Designing a minibinder against a Katanobacteria Nudix hydrolase

This site poses a mixed chemical problem. On the target, a Nudix hydrolase domain-containing protein from Katanobacteria, aromatic and aliphatic side chains lie among exposed backbone groups and positively charged loops. A binder must cover the greasy surface while paying for any polar group it takes out of water. All structures and binding effects here are computed, not measured, and may be mistaken.

Target sequence: MGLEESAGEKAMPDYYVVLPFVVVLVWNHEGDVLIGRHQKLERKPYPGFWDLPGGKMKPREKPEECARREILEELDVRLVKINLFDVYHHSEDLFGVRLPKNRIPSLGLCYTGDIIGVPMEAEQLDVHFATESELLGLIATMTPWTYHFLKKHFGW

Starting binder: MTEEEREKEELKKKIRAQIKQLEEPAKEAKKSGNKLAYAELERPILILEALLESVDDDDFDLY

Computed backbone of the complex, before any changes:
């Protein structure tokens, strides 16, 4: 260990810790993007916001496994042709507000893929393929990572 | 009040201040008809307003 260890309690190394989550960007042949709204409890600062399908990674779960599992759980369809598109770091500084250090930031991984089957609503509301025009009208109520990934995808 | 309660109240004050700073640019974007700029400013306002309502929840998270 380092030179700073003392006779008292062992000094913990400084780690930067993030909670990983995965979202999936799927579009149809017309370019419409699969999106829905979370009916999450009010314990999150995104009540009723539009979100790409996805969820938190479980312990020992690889990101592609998470993408497949979440798509199956949320939409009852199979995800294939899974490729990394982009990452989003949700730091401790939210829109100029420094969050307390006991709030662990999130690292979002966005994968592209194709679905096999017809999506069914299981956890999200209003699941559909949205046109770019519709999505532009929804920006104010997109989660931060969904806006980040769609902005990159469409070039806004 | 406890230290935790004091920290939560300080956070609420910072959230309110940031919302206030975003409100005037958002009004100007709306008046100018710049729909994209307005939506990009309204989004953080709405998220910060929801966060303000969640500060007292010990297990709120950002995802």
């Amino acid at each position: 260990m380092g030179l700073e260890e003392s006779a008292g309690e062992k000094a913990m190394p400084d780690y930067y810790v993030v909670l990983p989550f995965v979202v999936v960007l799927v579009w149809n042949h017309e370019g419409d993007v699969l999106i829905g709204r979370h009916q999450k409890l009010e314990r999150k600062p995104y009540p009723g916001f539009w979100d790409l399908p996805g969820g938190k990674m479980k312990p020992r779960e690889k990101p592609e496994e998470c993408a497949r599992r979440e798509i199956l759980e949320e939409l009852d369809v199979r995800l294939v042709k899974i490729n990394l598109f982009d990452v989003y770091h949700h730091s401790e500084d939210l829109f100029g507000v420094r969050l307390p250090k006991n709030r662990i930031p999130s690292l979002g991984l966005c994968y592209t893929g194709d679905i096999i089957g017809v999506p069914m609503e299981a956890e999200q509301l209003d699941v559909h393929f949205a046109t770019e025009s519709e999505l532009l009208g929804l920006i104010a109520t997109m989660t931060p990572w969904t806006y980040h990934f769609l902005k990159k995808h469409f070039g806004w | 009040m406890t230290e935790e309660e004091r920290e939560k109240e300080e956070l609420k004050k910072k959230i309110r201040a940031q919302i206030k700073q975003l409100e005037e640019p958002a009004k100007e974007a709306k008046k100018s008809g710049n729909k994209l700029a307005y939506a990009e400013l309204e989004r953080p306002i709405l998220i910060l307003e929801a966060l303000l309502e969640s500060v007292d929840d010990d297990d709120f998270d950002l995802y």

The 63-residue binder meets the target with two helices and a C-terminal tail. Replacements always refer to the binder, and each round is compared with the parent sequence, the best design so far.

Round 1. K14Q replaces a lysine on helix 1 that only grazes target V97. Assuming the binder acquires it, the complex is predicted to be more stable, and K14Q is carried forward. The glutamine hydrogen-bonds to the backbone of target R98. A neutral amide probably suits this spot better than a positive charge beside an arginine.

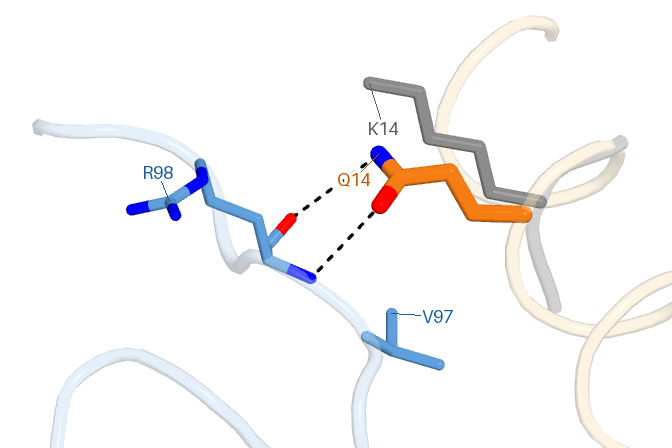
K14Q beside target V97 and R98, with the old side chain gray, the new one orange and target residues blue. These views use one predicted model apiece and draw its polar contacts as dashes; some don't hold up in repeat predictions, and the text doesn't count them.

Round 2. R43Y/P44V alters helix 2, where the arginine lies against target F95, A140, M142 and Y147, and the proline against F95. The variant's predicted grip loosens greatly, and the parent sequence stays. The model cannot place this binder reliably, so there are no new contacts to interpret, and neither replacement can be blamed alone.

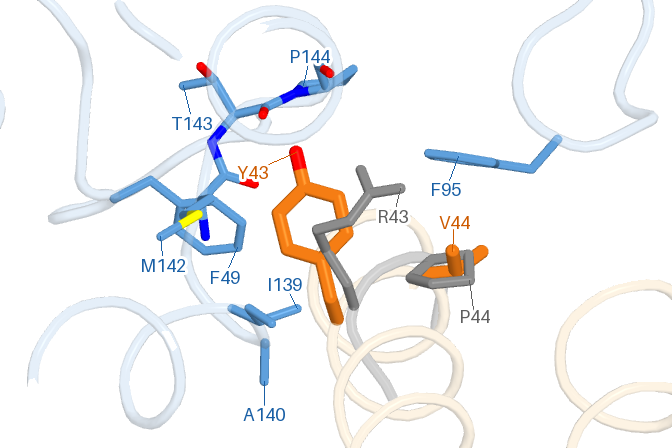
R43Y/P44V laid onto the earlier design's pose, near target F95, A140 and M142.

Round 3. L46M/A50K changes a helix 2 leucine touching target A140 and an alanine resting on target P45 and P47. The pair makes for a much worse predicted binder and is dropped. The methionine adds target T141, but the lysine keeps only P47, and binder L51 also leaves P45. Poorer coverage of this proline-rich loop may be the cost, though the two effects are not separated.

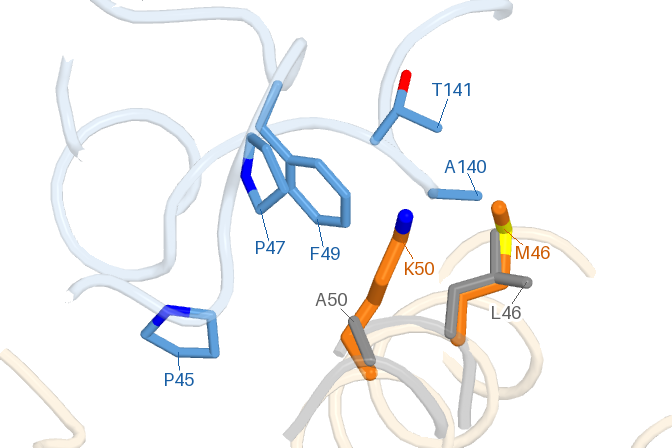
L46M/A50K with target P45, P47, A140 and T141.

Round 4. A50D/D59N replaces the same alanine on target P45 and P47, along with a tail aspartate that brushes target K44. Were the binder to take on both, the expected result would be a large loss of binding, so neither is kept. The aspartate at 50 touches only P47, and the asparagine hardly reaches target R43. A carboxylate may be costly to desolvate against prolines, but the tail's lost charge could also matter.

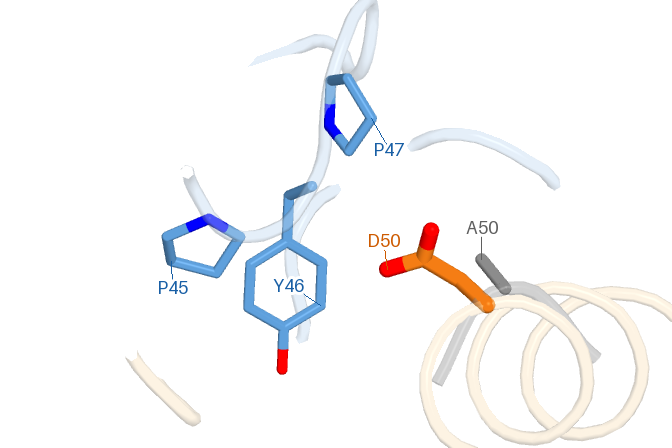
A50D beside target P45, Y46 and P47.

Round 5. L51R replaces a helix 2 leucine lying against target P45. Compared with the parent sequence, it is predicted to be far worse and is set aside. The arginine hydrogen-bonds to target Y46 but sits close to the like charge of target R103, while binder A50 loses P45. Repulsion and disturbed packing probably outweigh the new bond.

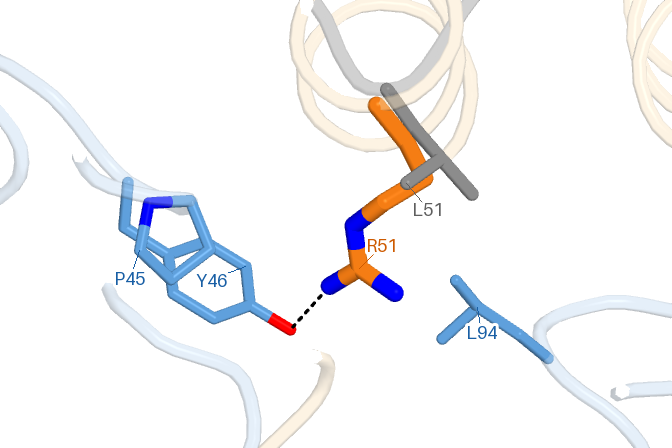
L51R among target P45, Y46 and L94.

Round 6. R43M/A50N changes the arginine on target F95, A140, M142 and Y147, and the alanine on target P45 and P47. With both, the modelled complex is more stable, and they join the parent sequence. The methionine lies against target A140, P144 and Y147, offering a flexible, uncharged chain to a largely nonpolar patch. The asparagine keeps both prolines and hydrogen-bonds to the P45 backbone. Either or both could explain the gain.

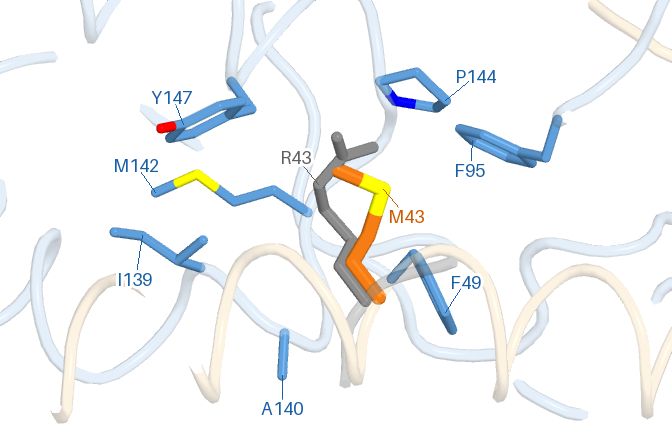
R43M with target F95, A140, M142, P144 and Y147.

Round 7. N50Y replaces that asparagine, with its backbone bond to target P45 and its contact with both prolines. The predicted grip loosens sharply, so N50 stays. The tyrosine touches target Y46 and P47 and bonds to the Y46 backbone, but binder I47 and L62 lose P45, and binder M43 loses target P144. The ring seems too bulky to fit without displacing its neighbors.

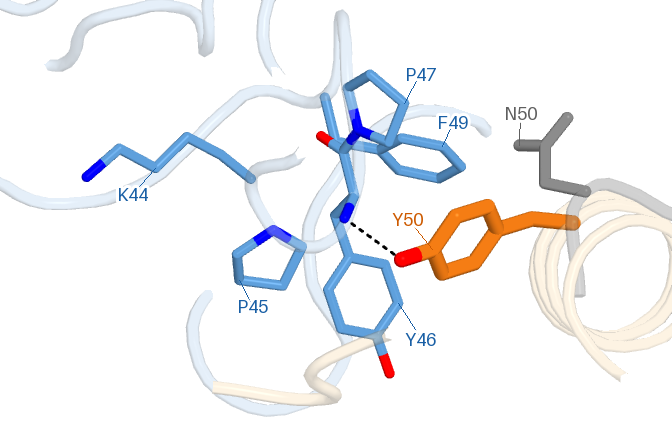
N50Y against target P45, Y46 and P47.

Round 8. E40D shortens a helix 2 glutamate that touches and hydrogen-bonds to target Y147. This makes for a worse binder in the prediction and is not retained. The aspartate still touches Y147 but forms no hydrogen bond. With the charge unchanged, shorter reach is a plausible cause, as is aspartate's lower preference for helices.

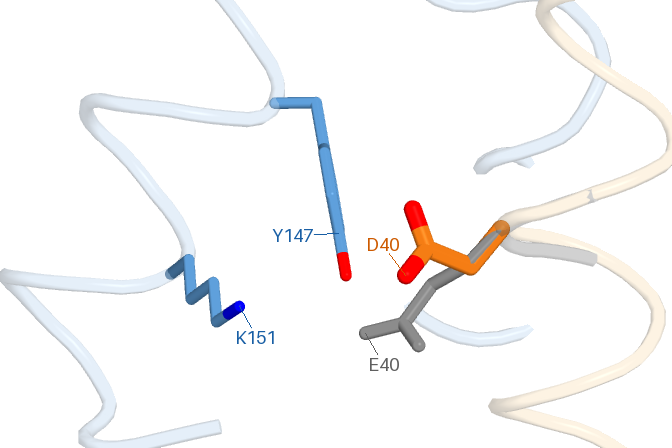
E40D near target Y147 and K151.

Round 9. P44Q/F60I replaces the helix 2 proline on target F95 and a tail phenylalanine on target R103. Were the binder to adopt them, binding would be expected to improve, and both are carried forward. The glutamine keeps F95, while the isoleucine only skims target K44, P45 and R103. Binder L36 now reaches target W156, binder L46 meets target F49, and binder D57 pairs with target K44. Removing a proline may let the helix settle better, though neither replacement is tested alone.

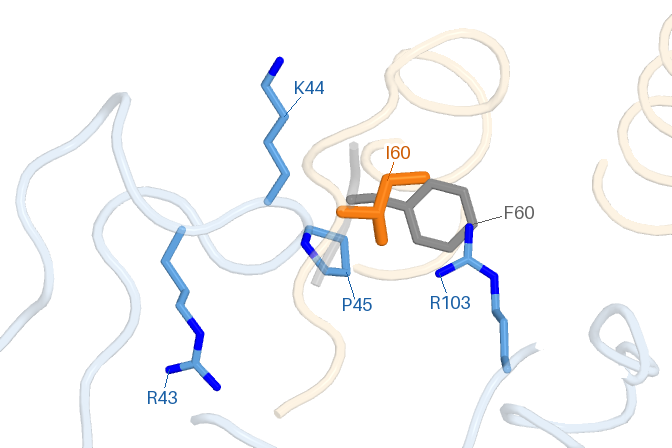
F60I near target R43, K44, P45 and R103.

Round 10. D61P removes a tail aspartate that forms salt bridges with target R43 and K56 and a backbone hydrogen bond with target K44. The variant is computed to be worse than the parent sequence, and D61 remains. The proline merely rests on K44, and binder L62 loses its backbone bond to target Y46. Proline has neither a charge nor a backbone NH, which probably loosens the tail.

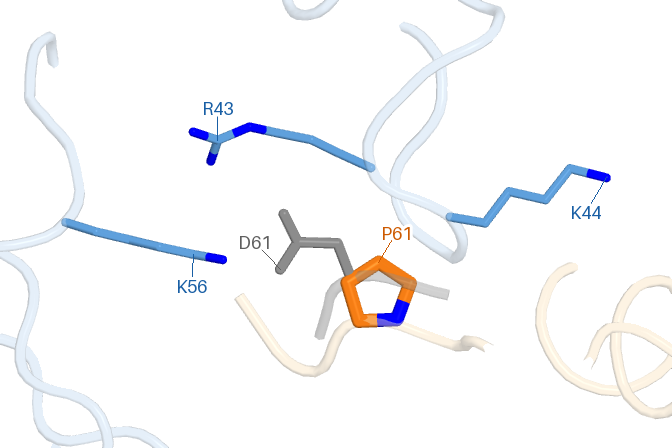
D61P with target R43, K44 and K56.

Round 11. L36E/E40Q changes the helix 2 leucine on target W156 and the glutamate bonded to target Y147. Assuming both are made, the complex is predicted to be about as stable as before, so the parent sequence stands. The glutamine touches Y147 without bonding, while the new glutamate bonds to Y147, keeps W156 and forms a salt bridge with target K151. One position appears to take over the other's job.

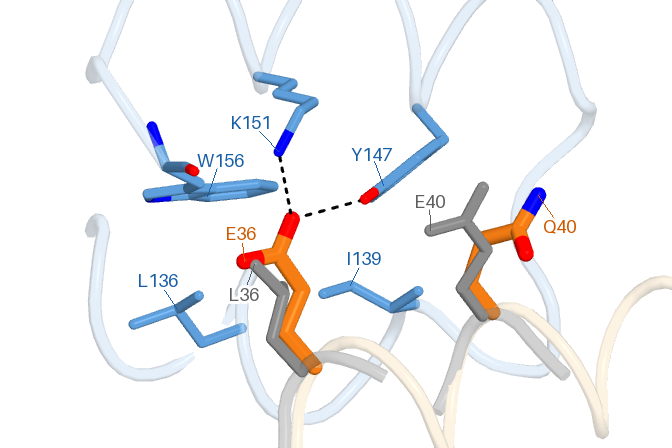
L36E/E40Q with target Y147, K151 and W156.

Round 12. Q44R replaces the glutamine lying against target F95. The modelled grip neither tightens nor loosens appreciably, and Q44 stays. The arginine also covers F95, suggesting that the side chain's hydrocarbon stem matters more than its tip. Binder E40 loses its hydrogen bond to target Y147 here, so that bond alone may not explain round 8.

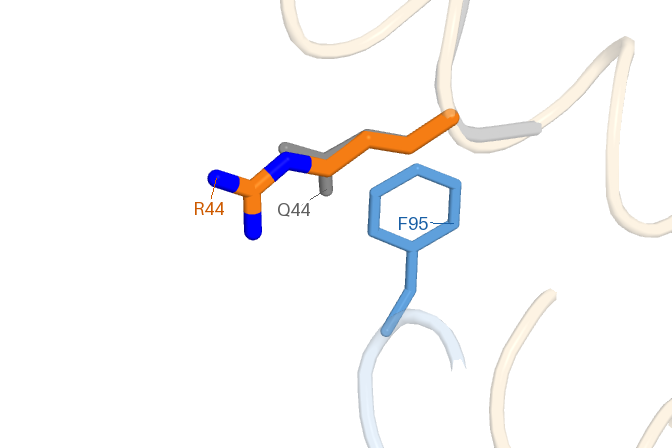
Q44R beside target F95.

Round 13. D57E lengthens a tail aspartate that is salt-bridged to target K44. It makes for an essentially unchanged predicted binder and is not adopted. The glutamate preserves the bridge and also lies along the lysine. A loop can probably accommodate either length of acid.

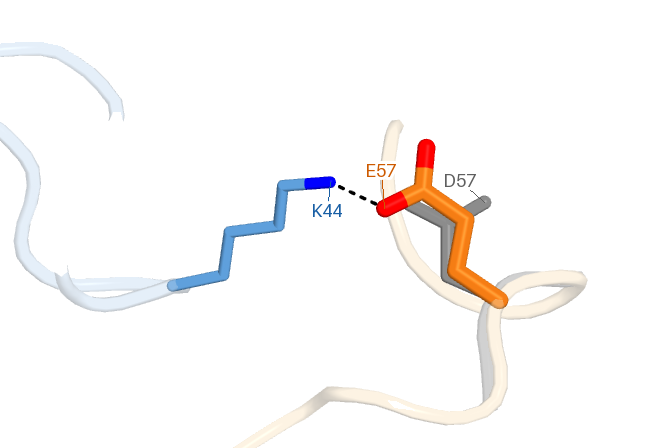
D57E beside target K44.

Round 14. I47V/N50P alters the helix 2 isoleucine nestled among target P45, Y46, F49, F95 and P144, and the asparagine bonded to the target P45 backbone. Taking on both would bring a large predicted loss of binding, so the pair is discarded. The valine keeps those contacts except P45, and the proline makes no lasting contact. Both thus withdraw from P45, and proline may also distort the helix; their shares of the loss are unknown.

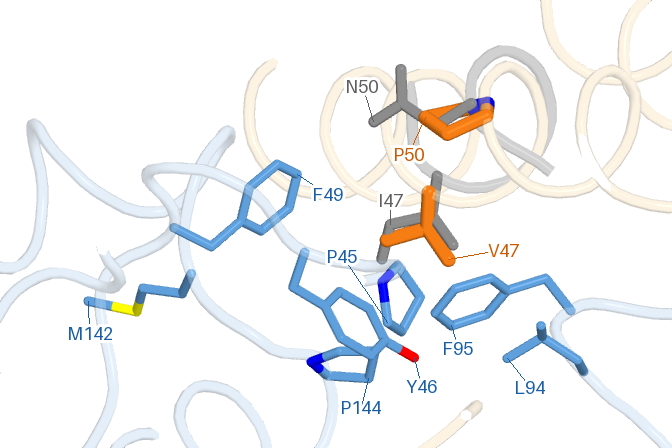
I47V/N50P with target P45, Y46, F49, F95 and P144.

Round 15. Q44K/D61K replaces the glutamine on target F95 and the aspartate bridging target R43 and K56. Against the parent sequence, the prediction is worse, and neither is kept. The lysine at 44 still covers F95, but the one at 61 forms no salt bridge and only grazes target E42, K44 and P45. Since arginine is tolerated at 44, the charge reversal at 61 is the likelier cause.

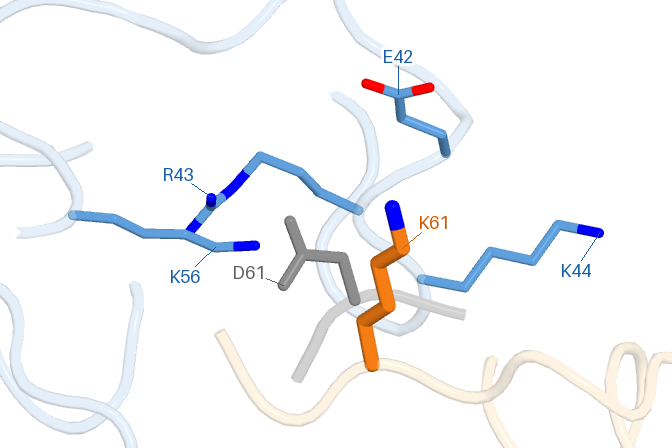
D61K among target E42, R43, K44 and K56.

Round 16. Q18R/A39P changes a helix 1 glutamine that bonds to the target F95 backbone and touches target F95, G96 and V97, plus a helix 2 alanine on target I139. With these, the computed complex is about as stable as before, and the parent sequence is retained. The arginine keeps the backbone bond and V97, and the proline keeps I139. Preserving those contacts may be enough.

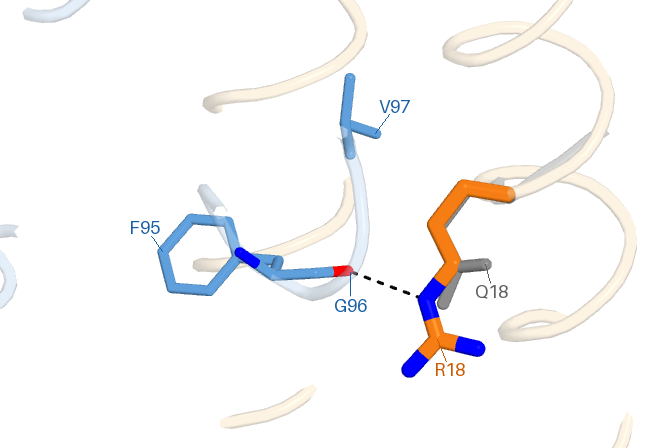
Q18R with target F95, G96 and V97.

Round 17. E42M/Q44E replaces a helix 2 glutamate at the fringe of target A140 and the glutamine on target F95. The predicted grip is about the same, so neither is carried forward. The methionine remains marginal, and the new glutamate still covers F95, again suggesting that charge matters little at 44.

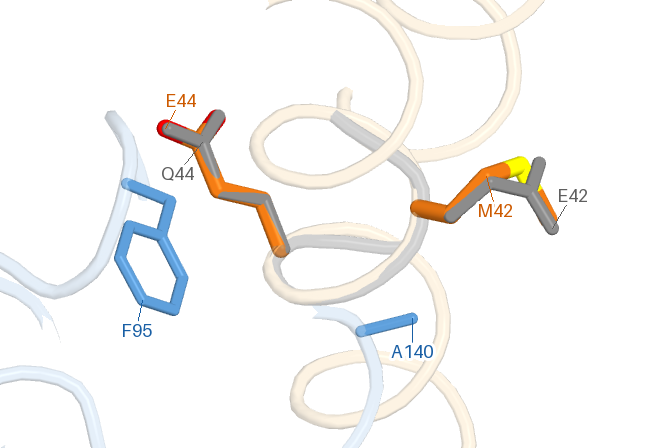
E42M/Q44E with target F95 and A140.

The best design overall comes from round 9. It carries K14Q/R43M/P44Q/A50N/F60I and is predicted to bind far better than the starting binder, with a confidently modelled interface.

Final binder: MTEEEREKEELKKQIRAQIKQLEEPAKEAKKSGNKLAYAELEMQILILENLLESVDDDDIDLY

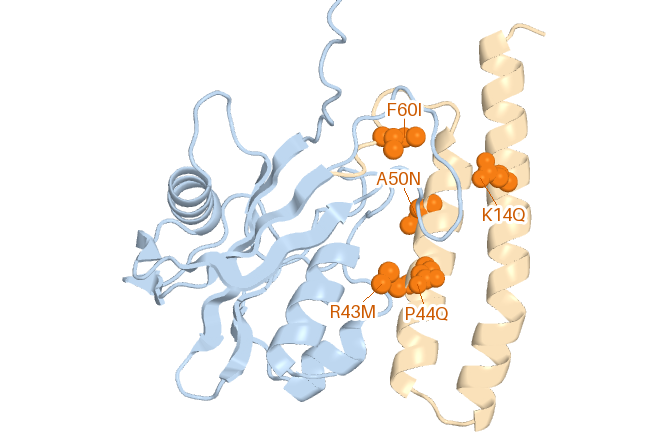
The final complex, with the target pale blue, the binder pale orange and side chains that differ from the start as orange spheres.

The predictions favor a nonpolar core on helix 2, with binder M43, L46, I47 and L48 covering target F49, F95, P144 and their neighbors. Around it they favor hydrogen bonds to exposed target backbone: binder Q14 to R98, Q18 to F95, and a compact N50 to P45. On helix 1, binder L11 and I15 cover target P100 and V97. Target Y147 seems best served by a glutamate at binder position 40, or at 36 with glutamine at 40, while binder position 44 accepts long side chains of varied charge.

In the tail, the predictions favor acids facing target R43, K44 and K56, especially binder D61, with binder L62 against target P45 and L99, and binder Y63 against target F21 and W145. They disfavor arginine at binder position 51, shortening the acid at 40, and removing the acid at 61. At binder position 50 they disfavor tyrosine and, less certainly because other replacements came with them, charged residues and proline, all of which give up contact with target P45.